# Design review of a nanobody against a Clostridium DUF3783 protein

The target is a DUF3783 domain-containing protein from Clostridium.

Target sequence: MDLINEKVILAYGLTGADEEKFNDLLVKQNILPCRVIKKNMGNVTIREVLRDVKKTEGNSELPNEKLLIFSNFADKELYELIDDIRQIKSSDTILAAVTPTSINWTVSYLMHHLIAEREAYKKSK

Starting nanobody, numbered sequentially rather than by an antibody scheme: QLQLVESGGGLVQAGGSMRLSCAASRNVANGPVGWHRQAPGKQRELVAKIFYSYIKYADSVKGRFTISRDNTKNTVYLQMNSLKVEDTAVYYCAALAISTDEDYWGQGTQVTVSS

Predicted structure:
């Protein structure tokens, strides 16, 4: 199977009720199960996660955040899916799409970039 | 902080054209961004939204309005053609930050279409 044509959702940090609601949504939408990012995967690149590379052993611990990363979704499909996810998830889950730039970043670098971006948008008036 | 500032509104005759601009203080290209409007006594409604290559229009404006953006200027545009009196409303720019449940809104610009 050609991995570059597969729709994939990478999930980090979802637990409890949020995880259950998200998984229920995926089943109802007939979307393949998430690929899980673990806390010790900070030095793995997004491309390596998408290829299910298991050989990278970083000691870089990821922050306590909730993250969903979408790969190979059509723009319309992703737009509609994000809307559905926003209705069922907590307000602190970071959503992102894989881009030609970010696919080459480590998970740690991408996550810190997204956190900084979120904080810059939300800083006090 | 993300700030959105609309411009380009005013008075126009029915059948005329008008272009609205929304200048964003930070990059908004990674999430949905677009336009809503609120006519007197009515609920705010979506007009147009752009997300990467996906564009969505309200049925009432399809074929008459065009949304576009210039990411180098962090600016979103709404070209409004064949304007009708029922297009009279305050037009708001809105952007979704890629964090959950955080929409940002401009202060709005008045568009008035006279018969």
């Amino acid at each position: 199977m050609d991995l570059i044509n597969e729709k994939v959702i990478l999930a980090y940090g979802l637990t409890g009720a949020d995880e259950e609601k998200f998984n229920d949504l995926l089943v109802k939408q007939n979307i393949l199960p998430c690929r899980v990012i673990k806390k010790n995967m900070g030095n793995v690149t997004i491309r390596e996660v998408l290829r299910d590379v298991k050989k990278t052993e970083g000691n870089s611990e990821l922050p306590n955040e909730k993250l969903l990363i979408f790969s190979n979704f059509a723009d319309k499909e992703l737009y509609e899916l994000i809307d559905d996810i926003r209705q069922i998830k907590s307000s602190d889950t970071i959503l992102a799409a894989v881009t030609p730039t970010s696919i080459n970043w480590t998970v740690s670098y991408l996550m810190h970039h997204l956190i900084a971006e979120r904080e810059a948008y939300k800083k006090s008036k | 902080q993300l700030q959105l500032v609309e411009s380009g509104g005013g008075l126009v005759q029915a059948g005329g054209s008008m272009r609205l601009s929304c200048a964003a203080s930070r990059n908004v290209a990674n999430g949905p961004v677009g336009w809503h409007r609120q006519a007197p006594g009515k609920q705010r409604e979506l007009v147009a939204k752009i997300f990467y290559s996906y564009i969505k229009y309200a049925d009432s404006v399809k074929g008459r309005f065009t949304i576009s953006r210039d990411n180098t200027k962090n600016t979103v545009y709404l070209q409004m053609n064949s304007l009708k009196v029922e297009d009279t409303a305050v037009y708001y720019c809105a952007a979704l930050a890629i964090s959950t449940d955080e929409d940002y809104w401009g202060q709005g610009t008045q568009v008035t279409v006279s018969s």

All structures, and all verdicts on whether binding rises, falls or holds, are computed rather than measured.

## CDR2, CDR3 and the target's helices

Step 1 makes two edits to the starting nanobody, Tyr54→Gly in CDR2 and Asp103→Leu in CDR3. Tyr54 rests against target Asp75, Lys76 and Tyr79, while Asp103 forms a salt bridge with target Arg86. Predicted affinity is far lower, so the starting design remains the parent sequence. The variant cannot be placed reliably on the target. Losing either the ring or the charge pair could be responsible.

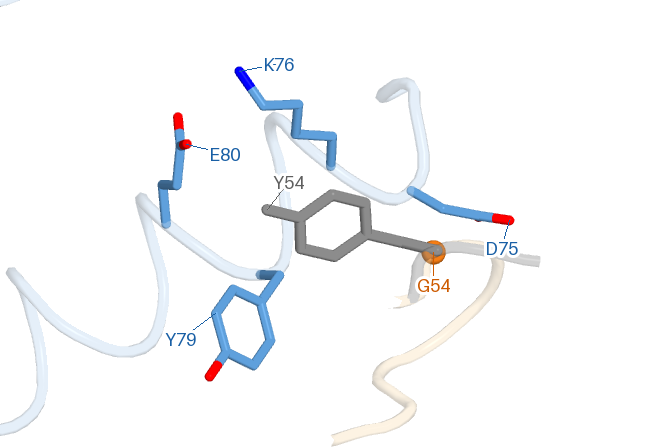
Tyr54→Gly is overlaid on the parent's pose near target Asp75, Lys76 and Tyr79, with the old side chain gray, the new one orange and target residues blue. The close-ups each come from a single predicted structure, whose polar contacts are dashed; the description keeps to bonds found in a majority of the models.

Step 2 pairs Ser99→Val with Thr100→Asn in CDR3. Ser99 only grazes target Arg118, and Thr100 has no lasting contact. The pair gives higher predicted affinity and enters the parent sequence. Val99 nestles against target Leu114, Glu117, Arg118 and Tyr121, and Asn100 meets Arg118, although binder Leu2 stops packing against Tyr121. Valine's branched, nonpolar side chain plausibly fills this helix face better than serine, but neither edit is tested alone.

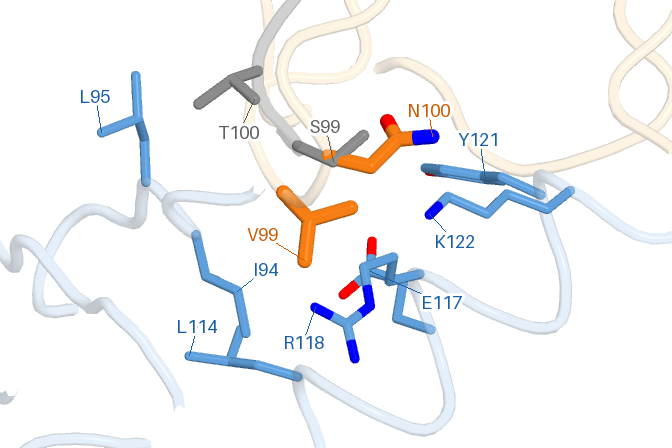
Ser99→Val and Thr100→Asn are shown beside target Leu114, Glu117, Arg118 and Tyr121.

Step 3 combines Phe51→Met, Tyr52→Pro and Tyr54→Asp in CDR2 with Ile98→Leu in CDR3. The three rings together cover target Asp75, Lys76, Leu78 and Tyr79. Ile98 touches target Ile82 and Leu95 and shares a backbone hydrogen bond with the latter. Predicted affinity is much lower, and the edits are dropped. No dependable pose emerges, perhaps because three rings vanish while a negative charge arrives beside target Asp75.

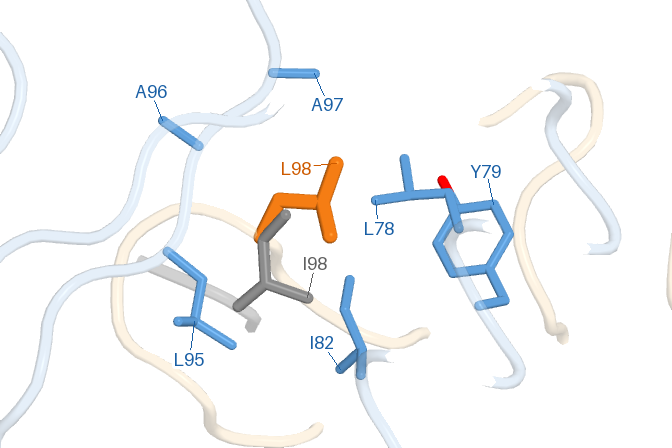
Ile98→Leu is shown among target Leu78, Ile82, Leu95 and Ala96.

Step 4 introduces Lys49→Trp, Ser53→Lys and Tyr54→Ile in CDR2, plus Leu96→Gln in CDR3. Lys49 and Tyr54 both contact target Tyr79, Ser53 hydrogen bonds to target Asp75 through backbone and side chain, and Leu96 leans on target Arg86. The result is far lower predicted affinity, and the parent sequence stands. The binding geometry is too uncertain to assign a cause, though the lost serine hydroxyl and tyrosine ring are candidates.

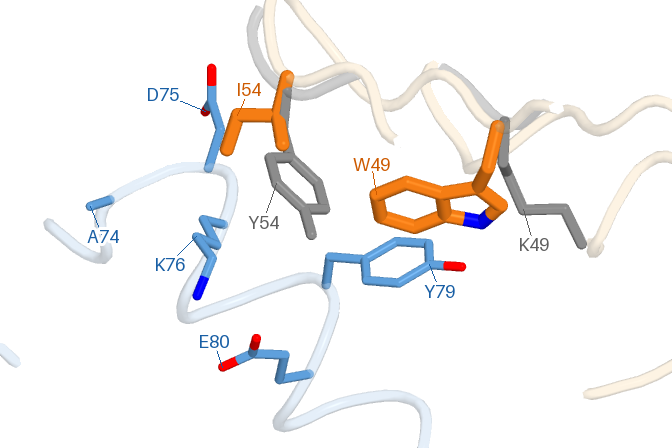
Tyr54→Ile and Lys49→Trp are overlaid on the parent's pose near target Asp75, Lys76 and Tyr79.

## Target Arg86 and the flanking patches

Step 5 tests Leu96→Arg alone, replacing the CDR3 leucine that lies against target Arg86. Predicted affinity is lower, so leucine stays. Arg96 gains a salt bridge with target Asp83 but brings its positive charge close to Arg86, and binder Ile98 loses its backbone bond to target Leu95. Repulsion and the lost bond may together outweigh the new charge pair.

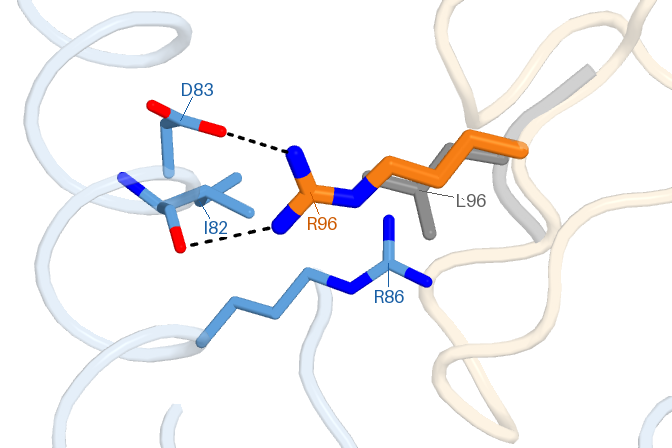
Leu96→Arg is shown with target Ile82, Asp83 and Arg86.

Step 6 makes Ser53→Tyr and Lys56→Asn in CDR2, with Leu96→Trp and Tyr104→Val in CDR3. Ser53 bonds to target Asp75, Lys56 brushes target Tyr79, Leu96 contacts target Arg86, and Tyr104 hydrogen bonds to the backbone of target Tyr121. With predicted affinity far lower, the set is discarded. No trustworthy complex is modelled. Two hydrogen-bonding side chains are replaced and two bulky rings added, and either change could disturb the fit.

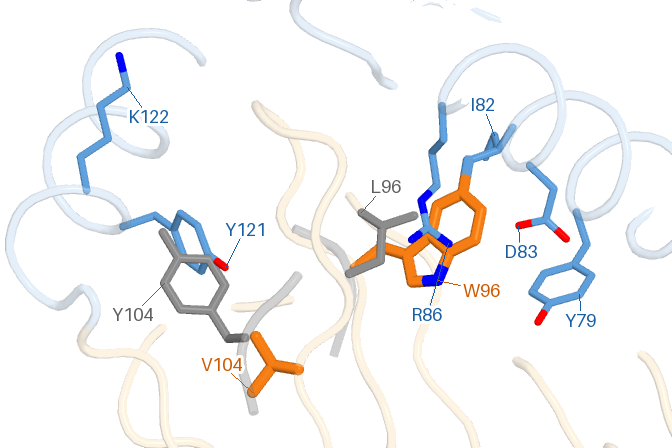
Leu96→Trp and Tyr104→Val are shown with target Asp83, Arg86 and Tyr121.

Step 7 spans all three loops, with Asn30→His in CDR1, Tyr54→Trp in CDR2, and Leu96→Arg and Ala97→Pro in CDR3. On the target, Asn30 skims Glu117, Tyr54 covers Asp75, Lys76 and Tyr79, Leu96 meets Arg86, and Ala97 touches Tyr121. Predicted affinity comes out higher, and all four edits join the parent sequence.

Trp54 covers the same residues with a larger ring, His30 only brushes target Thr99, and Arg96 again sits near the like charge of target Arg86. Pro97 keeps the Tyr121 contact and adds a backbone hydrogen bond to Arg86. Elsewhere, binder Lys49 gains a hydrogen bond to target Tyr79, Phe51 reaches target Asp75, and Leu2 regains its packing against target Tyr121. The Ile98 backbone bond to target Leu95 and the Asp103 salt bridge are lost. Since Leu96→Arg alone is unfavorable, the other edits probably offset it or change its setting, but none can be singled out.

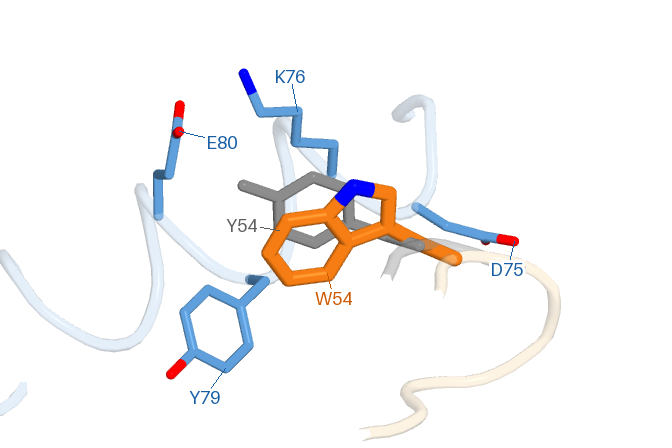
Tyr54→Trp is shown against target Asp75, Lys76, Tyr79 and Glu80.

## Contacts around target Tyr121

Step 8 joins Pro32→Met in CDR1 to Val99→Tyr in CDR3. Pro32 touches target Tyr79. Val99 now sits against target Leu114, Arg118 and Tyr121, with a backbone bond to target Leu95. Predicted affinity is much lower, and neither edit is kept. Met32 still meets Tyr79, while Tyr99 trades Arg118 for Glu117 on the target helix and loses the Leu95 bond. Binder Asp103 gains a backbone hydrogen bond to target Lys123. One or both replacements may simply be too large.

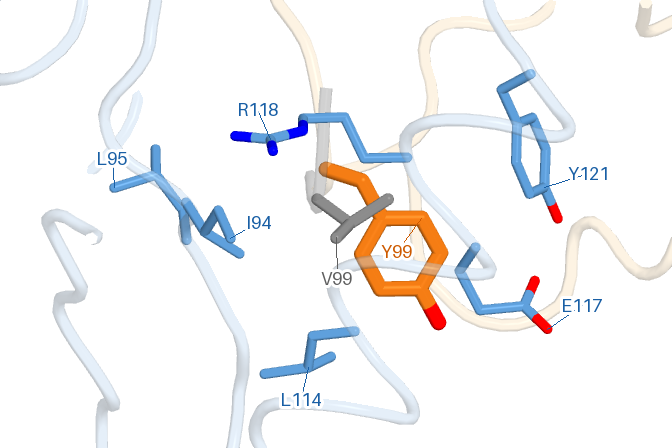
Val99→Tyr is shown among target Leu95, Leu114, Glu117, Arg118 and Tyr121.

Step 9 rewrites CDR3 with Arg96→Asp, Ile98→Trp, Asn100→Trp and Tyr104→Met. Arg96 and Asn100 contact target Arg86, Ile98 lies against target Ile82 and Ala96, and Tyr104 both touches and hydrogen bonds to target Tyr121. The variant has far lower predicted affinity and is set aside.

Much of it looks attractive: Asp96 forms a salt bridge with Arg86, both tryptophans spread over more target surface, and CDR1 gains contacts. However, Met104 lacks the tyrosine's hydrogen bond, and binder Gln1, Leu2 and Arg26 lose theirs to the backbone of target Ala120 and Tyr121. That network may matter more than the added packing.

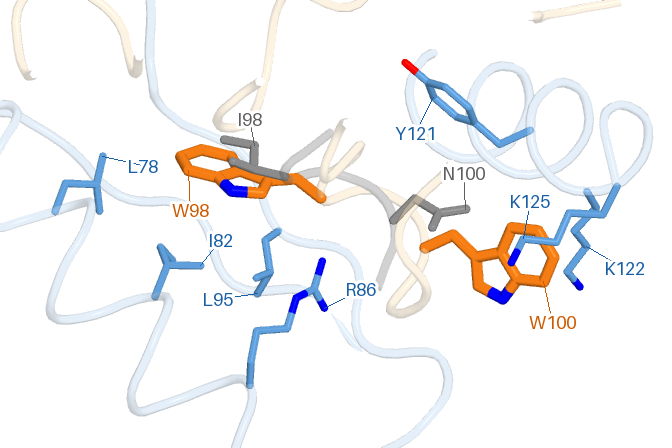
Ile98→Trp and Asn100→Trp are shown with target Leu78, Ile82, Arg86, Leu95 and Tyr121.

Step 10 applies Ser53→Gly in CDR2 and Tyr104→Lys in CDR3, replacing side chains that hydrogen bond to target Asp75 and Tyr121, respectively. Predicted affinity is again far lower, leaving the parent sequence unchanged. The variant finds no convincing placement, possibly because two separate anchors weaken at once.

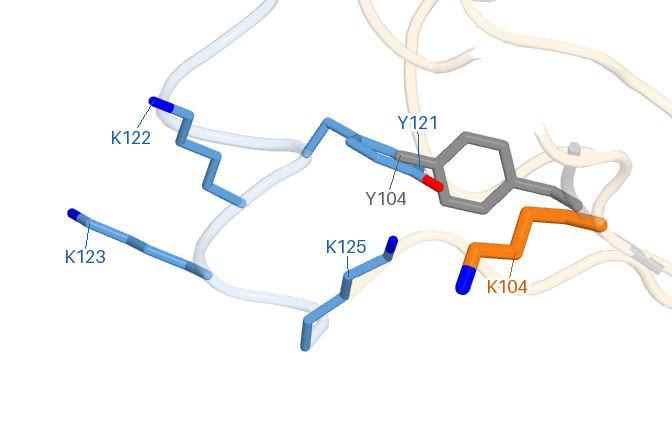
Tyr104→Lys is shown near target Tyr121, Lys122, Lys123 and Lys125.

Step 11 is the single edit Tyr104→Arg, removing the ring that rests on target Tyr121 and bonds to its backbone. This alone makes predicted affinity far lower, and tyrosine is retained. Arg104 scarcely reaches Tyr121. Binder Leu2 and Arg26 lose their hydrogen bonds to the target backbone, and Ile98 slips off target Ala96. The tyrosine therefore seems to support neighboring contacts, and a positive charge may also be unwelcome near target Lys122 and Lys123.

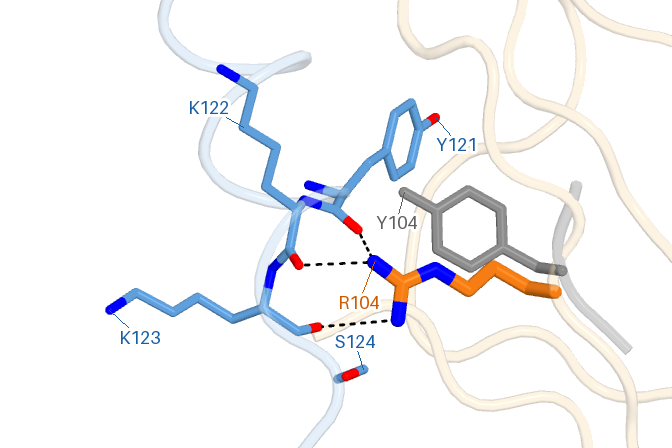
Tyr104→Arg is shown beside target Tyr121, Lys122, Lys123 and Ser124.

## Along the target helix from Asp75 to Arg86

Step 12 makes Pro32→Ala in CDR1, where the proline contacts target Tyr79. Predicted affinity is higher, and Ala32 becomes part of the parent sequence. Alanine touches the same tyrosine and nothing else shifts, so the contacts do not explain the gain. Relief of proline's backbone constraint is one possibility.

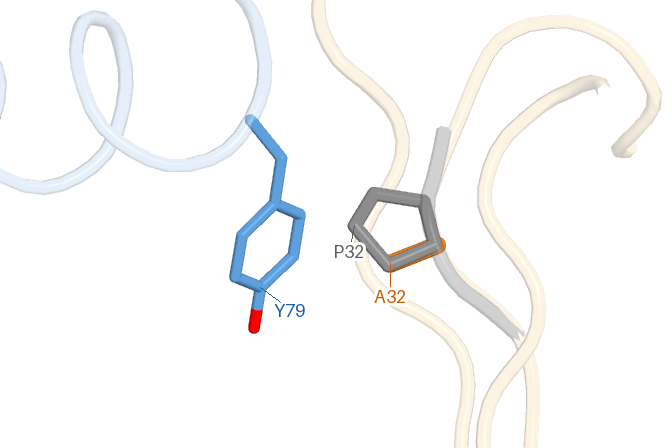
Pro32→Ala is shown next to target Tyr79.

Step 13 reverses a charge in CDR2 with Lys56→Asp, at a position with no persistent target contact. Predicted affinity is essentially unchanged, and the parent sequence keeps lysine. Asp56 also stays clear of the target, which probably explains why its charge matters so little.

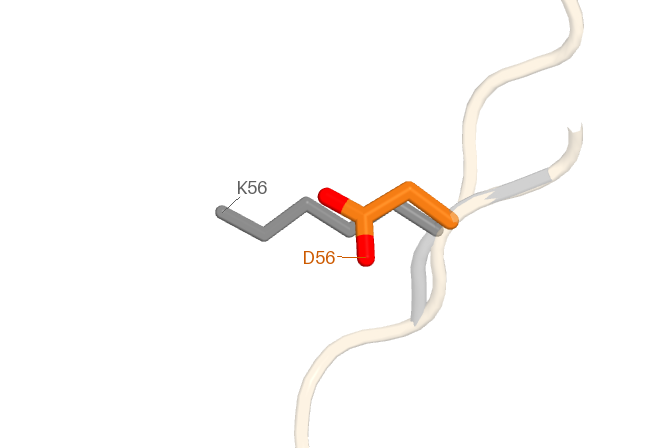
Lys56→Asp is shown with no target residue near enough to draw.

Step 14 tries Arg96→Lys in CDR3. In the current parent, Arg96 forms a salt bridge with target Asp83 while lying against target Arg86. Predicted affinity holds about level, and arginine stays. Lys96 remains close to the like charge of Arg86 but lacks the Asp83 bridge. Binder Ile98 also loses target Ala96, and Asp101 loses a salt bridge with target Lys89. These contacts may contribute little overall, as is common for exposed charge pairs.

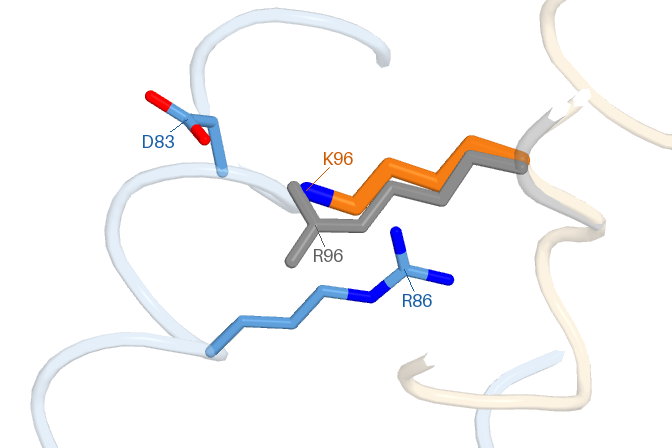
Arg96→Lys is shown with target Asp83 and Arg86.

Step 15 makes Phe51→Leu in CDR2, where the ring lies across target Asp75, Leu78 and Tyr79. Lower predicted affinity follows, and the edit is dropped. Leu51 holds Leu78 and Tyr79 but no longer reaches Asp75. Binder Val28 gains contact with target Tyr121, while the Asp101 bridge to target Lys89 disappears. The smaller aliphatic side chain probably covers this helix less well than a flat ring.

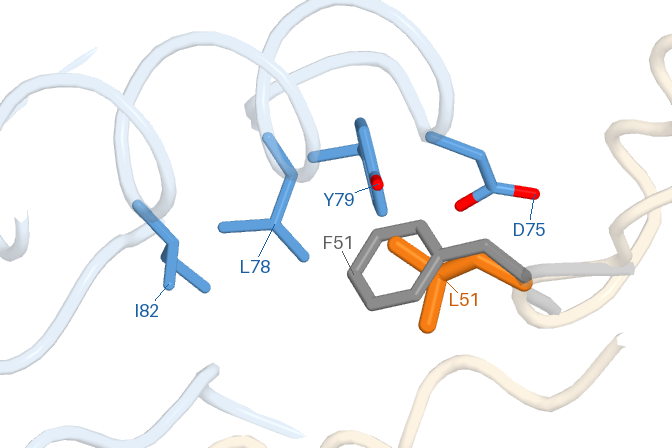
Phe51→Leu is shown against target Asp75, Leu78, Tyr79 and Ile82.

Step 16 exchanges CDR2 aromatics through Phe51→Tyr and Trp54→Tyr. Both original rings touch target Asp75 and Tyr79, with Phe51 also on Leu78 and Trp54 on Lys76. Predicted affinity is far lower, so the parent sequence stands. The tyrosines meet the same target residues, leaving no evident cause among the contacts. A hydroxyl may be costly to bury at position 51, or the smaller ring may cover less at position 54.

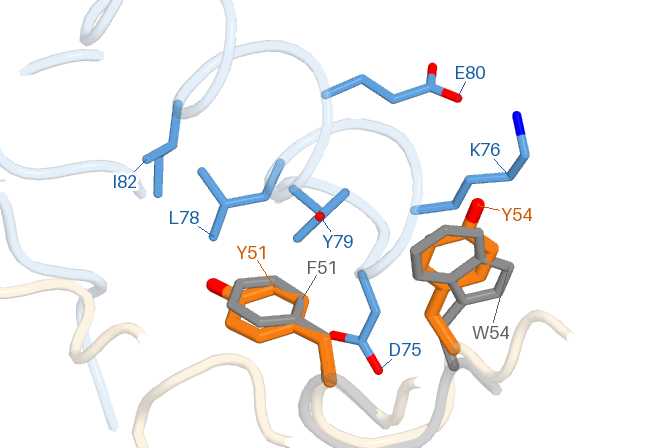
Phe51→Tyr and Trp54→Tyr are shown along target Asp75, Lys76, Leu78 and Tyr79.

## The Asp75 and Tyr121 patches of the target

Step 17 couples Tyr52→Lys in CDR2 with Tyr104→Ser in CDR3. Tyr52 rests on target Asp75, and Tyr104 holds target Tyr121 by packing and a hydrogen bond. Predicted affinity is lower, and both tyrosines remain. Lys52 still touches Asp75, but Ser104 makes no stable contact. Binder Gln1 and Val99 also lose their packing with target Lys123 and Leu114, respectively. The missing Tyr104 is a likely contributor, given step 11, although the drop here is smaller.

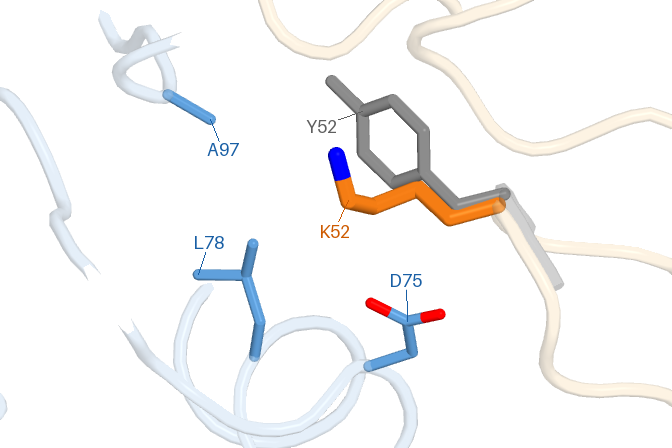
Tyr52→Lys is shown near target Asp75, Leu78 and Ala97.

Step 18 combines Val28→Met in CDR1 with Trp54→Ser in CDR2. Val28 has only a glancing contact with target Tyr121, whereas Trp54 spans target Asp75, Lys76 and Tyr79. Predicted affinity is much lower, and neither edit is adopted. Met28 remains marginal, while Ser54 loses Tyr79, suggesting that removal of the large ring is the main cost.

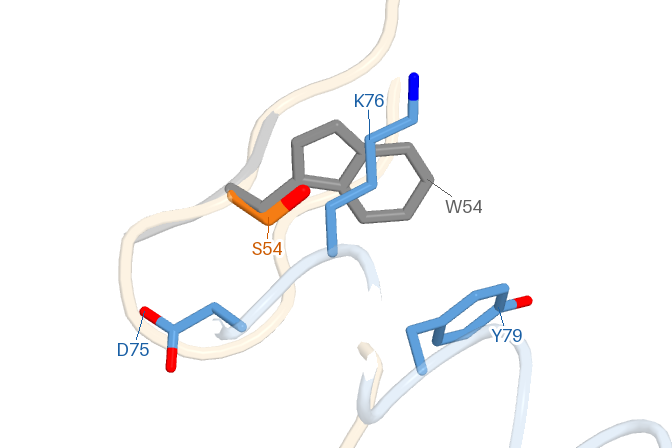
Trp54→Ser is shown with target Asp75, Lys76 and Tyr79.

## The whole interface

The best design is the parent sequence established in step 12, with far higher predicted affinity than the start. It carries Asn30→His, Pro32→Ala, Tyr54→Trp, Leu96→Arg, Ala97→Pro, Ser99→Val and Thr100→Asn.

Final sequence: QLQLVESGGGLVQAGGSMRLSCAASRNVAHGAVGWHRQAPGKQRELVAKIFYSWIKYADSVKGRFTISRDNTKNTVYLQMNSLKVEDTAVYYCAARPIVNDEDYWGQGTQVTVSS

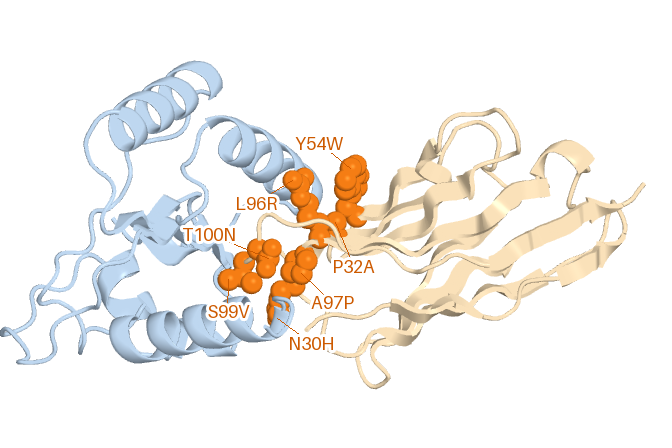
The final complex is shown with the target pale blue, the binder pale orange and side chains that differ from the start as orange spheres.

Against the target helix bearing Asp75 and Tyr79, the predictions favor broad aromatic cover from CDR2. Binder position 51 prefers phenylalanine to leucine, and tryptophan appears to suit position 54, although it is never varied alone. Tyr52 and Ser53 engage target Asp75, while Lys49 and a small alanine at position 32 meet target Tyr79.

Around target Tyr121, they favor keeping binder Tyr104, whose ring and hydroxyl appear to support the contacts of Gln1, Leu2 and Arg26. Every variant lacking it has lower predicted affinity. Between the two patches, the favored CDR3 has compact nonpolar side chains in Pro97, Ile98 and Val99, and engages target Arg86 through backbone hydrogen bonds. Position 96 accepts arginine or lysine in this setting, and position 56 tolerates either charge.

The predictions argue against shrinking the CDR2 rings or replacing Tyr104. With less certainty, because those edits come in groups, they also discourage losing Ser53 or adding bulk at binder positions 32 and 98 to 100. A new salt bridge or wider packing is no assurance of higher predicted affinity when existing hydrogen bonds to the target backbone are lost in exchange.